Researcher: The target is holo-[acyl-carrier-protein] synthase from an unclassified member of the Enterobacteriaceae. The binder is a 64-residue minibinder.

Target sequence: MKIIGIGIDIVEIKRIKKIFYKFKNRFAHKILSINEWNYYIKNNNKHNIYYLAKRFAIKESAVKALHTGFTNGIFFNQFELYSNKNGKPKLKFFNQALNIVNKMQYKNIHISLSDEKKYVCAIVIIEG

Starting binder: MSRIERLKKQRKKIVEEAMEKISKVLKRGGPNARKEVLKIYREFIKRLERLYKDNGFPIKFKVS

Computed backbone of the complex, before any changes:
């Protein structure tokens, strides 16, 4: 039993607002998986900035914990945040991101989130 | 409770305590918020390393 990697990311909500104001749905489409995008479009909710900021922070932390960054064919939309039946946040992987995590033979991924008015902070722990 | 189950429980507590401190810093905000969070994060990493070492588990964490 071991920790394979740990990553942190701190996201200022104001930064996400600026990017979203400039690029709107184009930014969202880059950040979100297919399922996350379908939810985003369907619900058009007034807290879209926080929805995006949370996913941005978690996915950044994940690639830091993987020690890959968004390099070599790894993109934001290859990660998907979902909740299991107990409401616990989990990550699902697609395409190149899926290939990388499968090679690691990880056992669990733990997501910790602080979701505040001005900031979001995420810590991701990959357990082997 | 097994050794592995005790470690996981202690890890959860360390994570929860770190996140509580981080949340307080981020609620307060200010020009040093990022620096304060990163300080809490570094201390959190040291606590995890100590926990794993004390229980005879590998401590080769790659941290970003």

Where is the site?

Modeller: Mainly on the target's strands, across K2 to I10 and H110 to E127, with M1 and helical K64 nearby. The binder has two helices and a tail. All structures and outcomes here are model predictions, and real binding may differ.

Researcher: The first candidate is R50->K, in the binder's second helix. R50 has no steady target contact.

Modeller: Predicted binding is essentially unchanged, so the starting design remains the current lead. Lysine keeps the charge and makes no steady contact either.

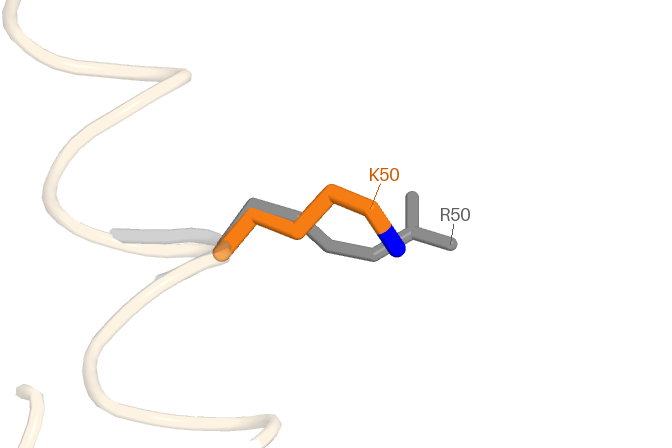
R50->K, with no target residue close enough to draw; close-ups show old side chains in gray, new ones in orange and target residues in blue. Dashes in these pictures mark polar contacts in a single prediction; the discussion ignores those that don't recur across predictions.

Researcher: What about R34->Y? That arginine hydrogen-bonds to the backbone of target I10.

Modeller: It ranks far worse, with no reliable placement on the target. A rigid ring probably cannot reproduce arginine's flexible reach to that backbone.

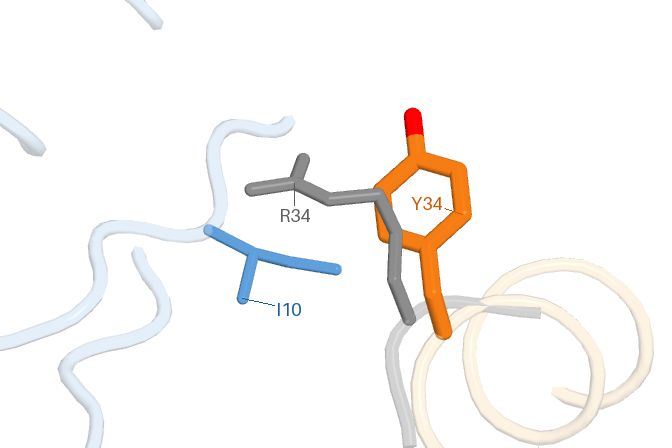
R34->Y beside target I10.

Researcher: And V37->T, where valine rests against target I10?

Modeller: Predicted binding is sharply reduced. Threonine still meets I10, and binder K62 gains a backbone hydrogen bond with target I4. The shape is similar, so the likely cost is a hydroxyl in a greasy contact.

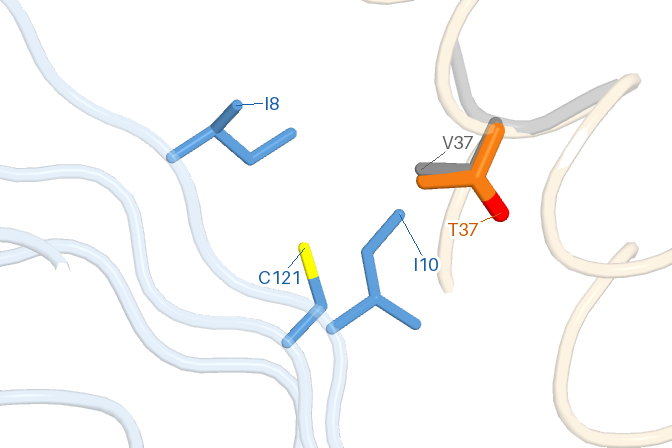
V37->T with target I8, I10 and C121.

Researcher: In the tail, S64->A? Serine pairs backbones with target I6, and touches target K64 while hydrogen-bonding to its backbone.

Modeller: This is a better predicted binder and becomes the current lead. Alanine keeps the I6 pairing and K64 contact but loses the bond to K64. The hydroxyl seems dispensable, though the contacts don't explain the gain.

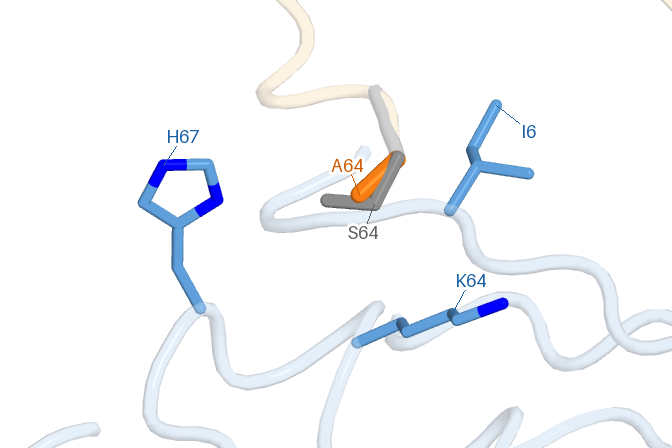
S64->A with target I6, K64 and H67.

Researcher: Now R11->G, I45->V and Y52->F together. R11 hydrogen-bonds to target H110 and forms a salt bridge with E127. I45 contacts target I6, and Y52 covers target M1, K2 and I3.

Modeller: The candidate ranks far worse, and its docking is uncertain. Glycine removes the charge pair and may loosen the first helix, but any of the three could be responsible.

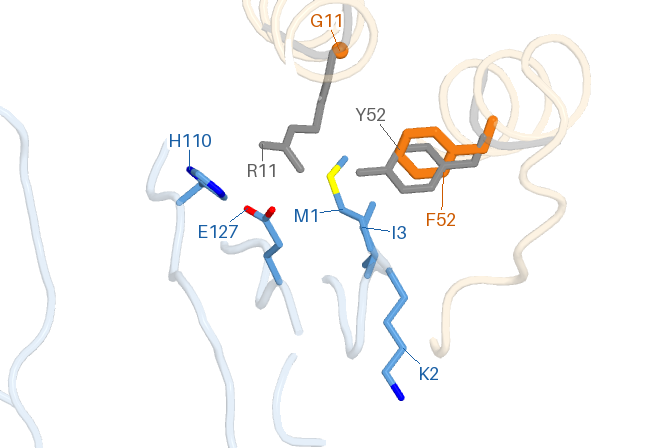
Y52->F and R11->G overlaid on the earlier pose, with target M1, K2, I3, H110 and E127.

Researcher: How about L48->D, F61->W and A64->E? L48 grazes target I3, I6 and I125. F61 lies against target I3 and I6, while A64 pairs with I6 and touches target K64.

Modeller: That is a much poorer predicted binder, with no dependable pose. Aspartate's charge among isoleucines is a plausible cause, though it isn't isolated.

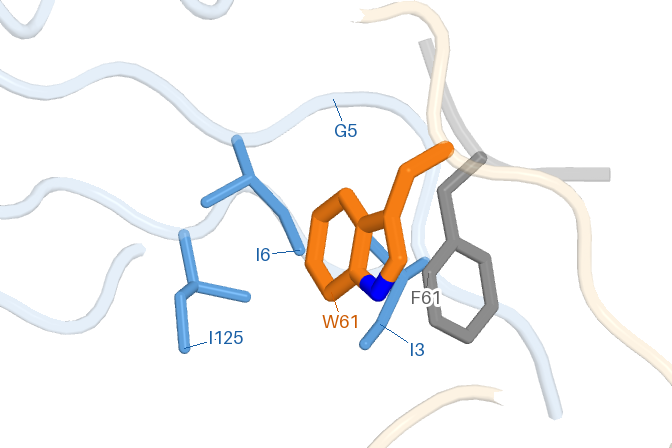
F61->W overlaid on the earlier pose, with target I3, G5, I6 and I125.

Researcher: What does L26->I do? This first-helix leucine sits against target E116 and Y119.

Modeller: It greatly reduces predicted binding. Isoleucine keeps those neighbours and adds target S114, while binder K62's backbone gains a hydrogen bond to target H67. Those contacts don't account for the drop.

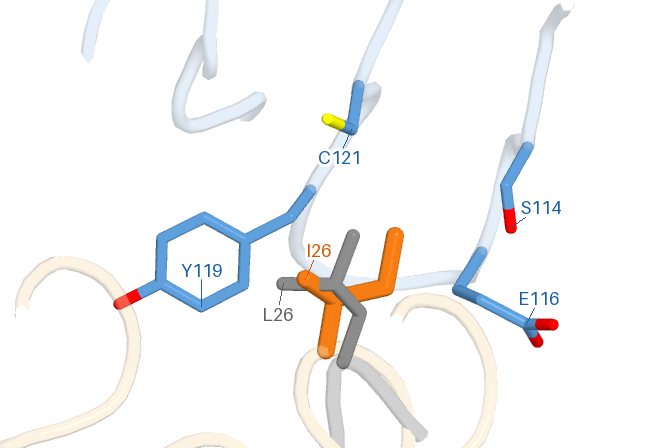
L26->I with target S114, E116, Y119 and C121.

Researcher: And F44->Y, whose ring leans on target I123?

Modeller: It ranks far worse, and no convincing complex emerges. The added hydroxyl may be crowded or lack a partner on this nonpolar surface.

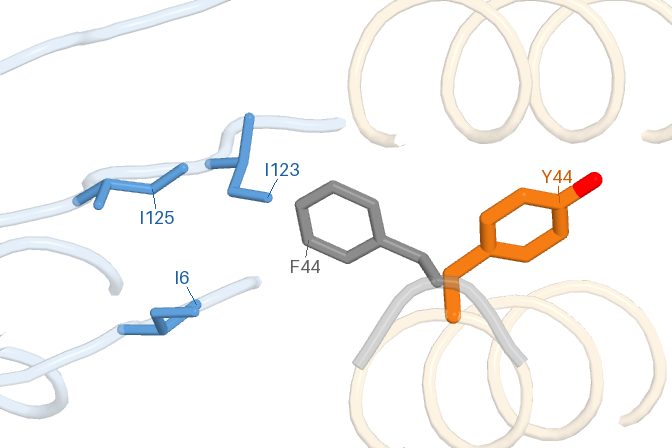
F44->Y with target I6, I123 and I125.

Researcher: Take L26->I with L38->F and Y52->N. L26 contacts target E116 and Y119, L38 target I10, and Y52 target M1 through I3.

Modeller: Predicted binding is improved, and the current lead now carries all three alongside A64. I26 again adds target S114, F38 lies on target I8, and N52 touches target I3 and hydrogen-bonds to its backbone. Binder F44 gains target I125, and L48 settles against target I3 and I6. Binder K8 and F57 leave target M1, and S23 loses its bond to target E116.

The second helix may sit more snugly. No single substitution earns the credit, and since L26->I alone ranks far worse, its surroundings seem to matter.

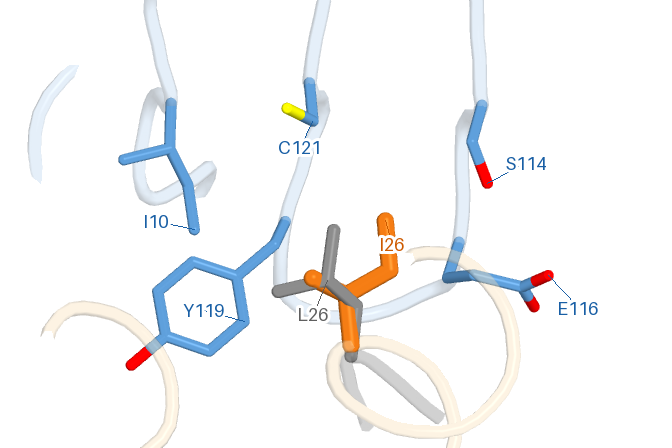
L26->I with target I10, S114, E116, Y119 and C121.

Researcher: What about N52->M, replacing the asparagine that bonds to target I3's backbone?

Modeller: It is a far poorer predicted binder, without a trustworthy placement. Methionine's side chain cannot supply that hydrogen bond, which may matter in this arrangement.

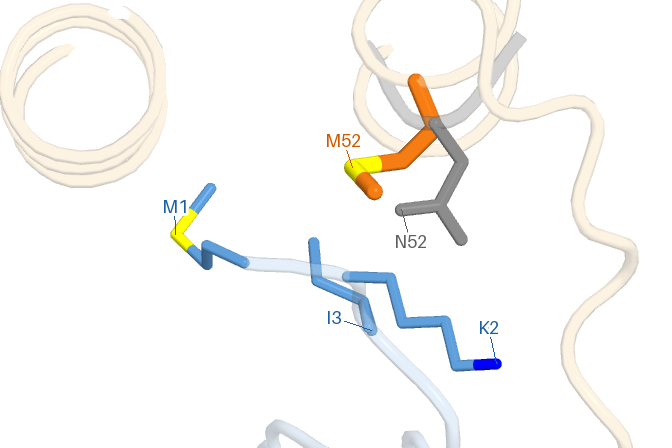
N52->M overlaid on the earlier pose, with target M1, K2 and I3.

Researcher: Consider I26->A, F38->Y and A64->I. I26 meets target S114, E116 and Y119, F38 meets target I8, and A64 now only brushes target K64.

Modeller: Together they rank far worse. A26 loses S114, Y38 shifts to target I10, and I64 just skims target I8 and K64. Binder S23 regains its bond to target E116. Thinner packing at 26 or the hydroxyl at 38 could contribute, but the effects can't be separated.

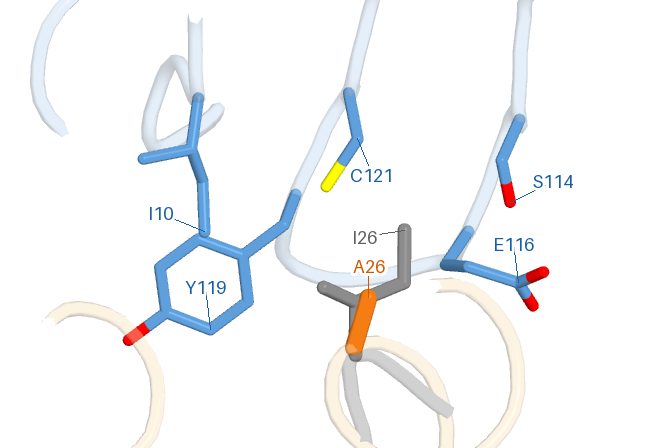
I26->A with target I10, S114, E116, Y119 and C121.

Researcher: And L7->I, V15->A and R34->E? L7 contacts target M1, V15 grazes target S112 and I125, and R34 touches target I10 and bonds to its backbone.

Modeller: Predicted binding is reduced. I7 has no steady contact, A15 lightly touches target H110, S112 and I125, and E34 keeps I10 without the hydrogen bond. Binder I4, K8 and R11 pick up target M1, but R11 leaves target H110 and L48 leaves target I6. Glutamate cannot donate a hydrogen bond as arginine does, which may be part of the loss.

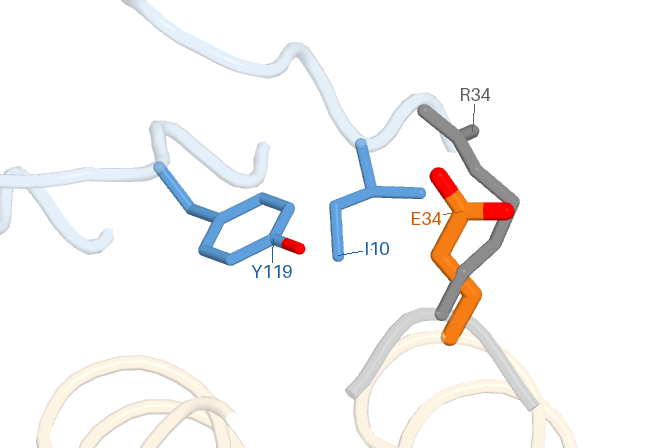
R34->E with target I10 and Y119.

Researcher: What happens with F57->W? This loop residue rests on target K2.

Modeller: It ranks about the same, so the current lead stays. Tryptophan keeps K2 and adds target M1, while binder L7 and N55 lose their contacts with M1. The trade may simply cancel out.

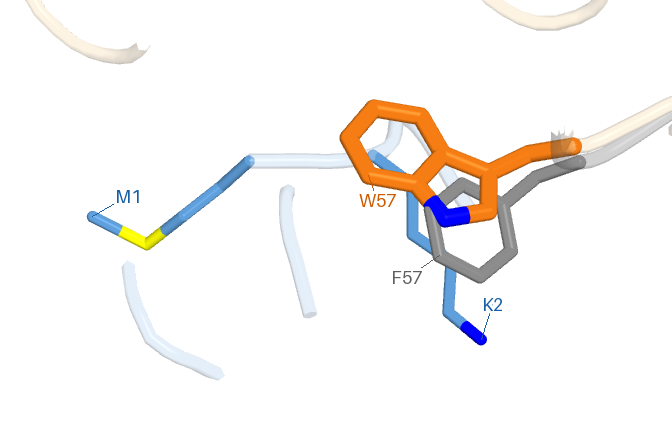
F57->W with target M1 and K2.

Researcher: How do A33->V, Y41->Q and F61->W fare? A33 touches target Y119. Y41 spans target I6, G7, I8 and I123, and F61 runs along target I3 to I6.

Modeller: Predicted binding falls steeply, leaving the pose unresolved. Losing Y41's broad ring could be costly. F61->W also appears in an earlier combination that ranks far worse, but never alone.

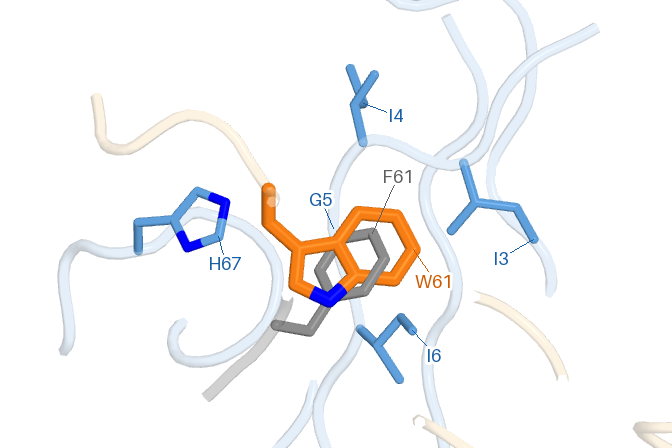
F61->W overlaid on the earlier pose, with target I3, I4, G5, I6 and H67.

Researcher: And N52->Q, lengthening the amide that bonds to target I3?

Modeller: It ranks far worse. Glutamine touches I3 but misses its backbone. Binder I4 and R11 gain target M1, while L7 loses it and R11 loses target H110. As with methionine, the missing hydrogen bond is a likely reason, here because the amide reaches too far.

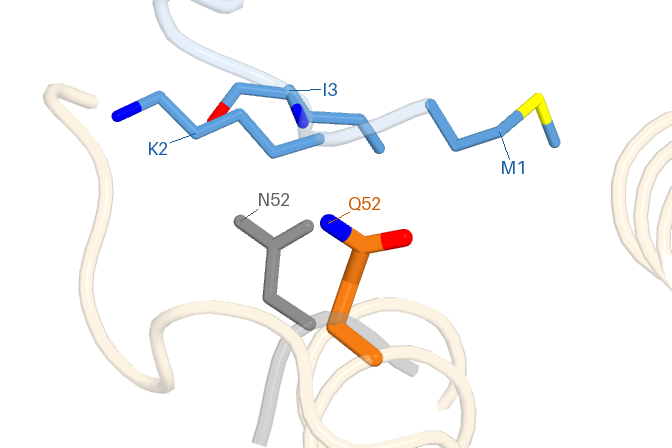
N52->Q with target M1, K2 and I3.

Researcher: What about I45->F, where isoleucine nestles against target I6?

Modeller: That is a much poorer predicted binder, with no well-defined placement. The ring is probably too bulky for the space.

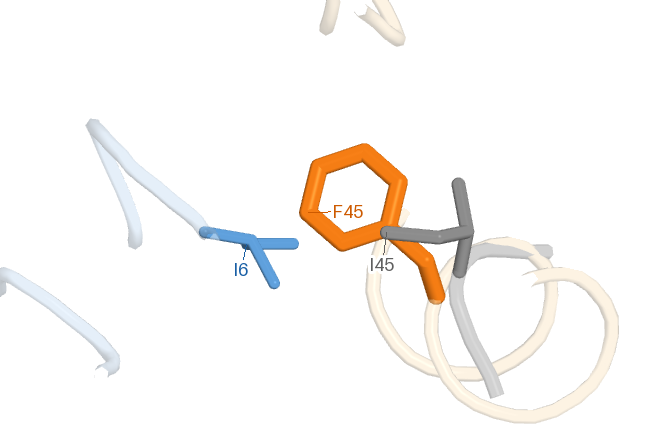
I45->F overlaid on the earlier pose, with target I6.

Researcher: Which design is best overall?

Modeller: The one carrying L26->I, L38->F, Y52->N and S64->A. It ranks far better than the start, and its predicted interface is confident.

Final binder: MSRIERLKKQRKKIVEEAMEKISKVIKRGGPNARKEVFKIYREFIKRLERLNKDNGFPIKFKVA

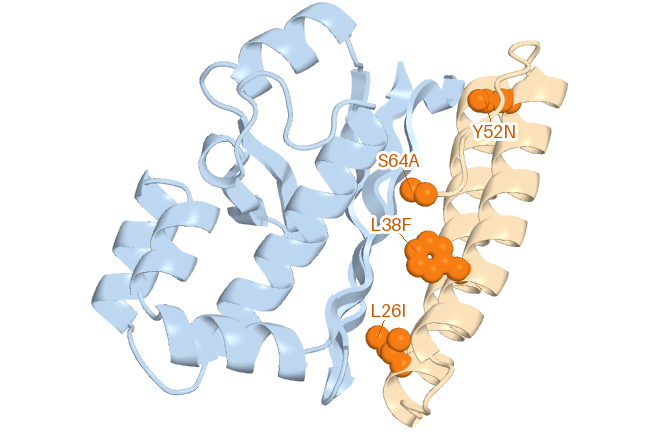
The final complex, with the target pale blue, the binder pale orange and side chains that differ from the start as orange spheres.

Researcher: So what does this target want?

Modeller: The predictions favor closely fitted, largely nonpolar cover for its strand isoleucines. Binder V37 covers target I10, F38 covers I8, Y41 and F44 meet I123, and I45, L48 and F61 gather around I6. Binder M19, I22 and I26 contact the stretch from target S112 to I123, though several of these positions are never varied alone.

Around that core, they favor retaining polar contacts: binder R34 to target I10's backbone, the short amide of N52 to target I3's backbone, and R11 to target H110 and E127. Alanine is preferred to serine at binder position 64, while 50 and 57 tolerate similar side chains.

They disfavor hydroxyls at binder positions 37 and 44, tyrosine at 34, phenylalanine at 45, and methionine or glutamine in place of N52. Isoleucine at 26 is favored only in combination with F38 and N52, so its added contact is not enough on its own.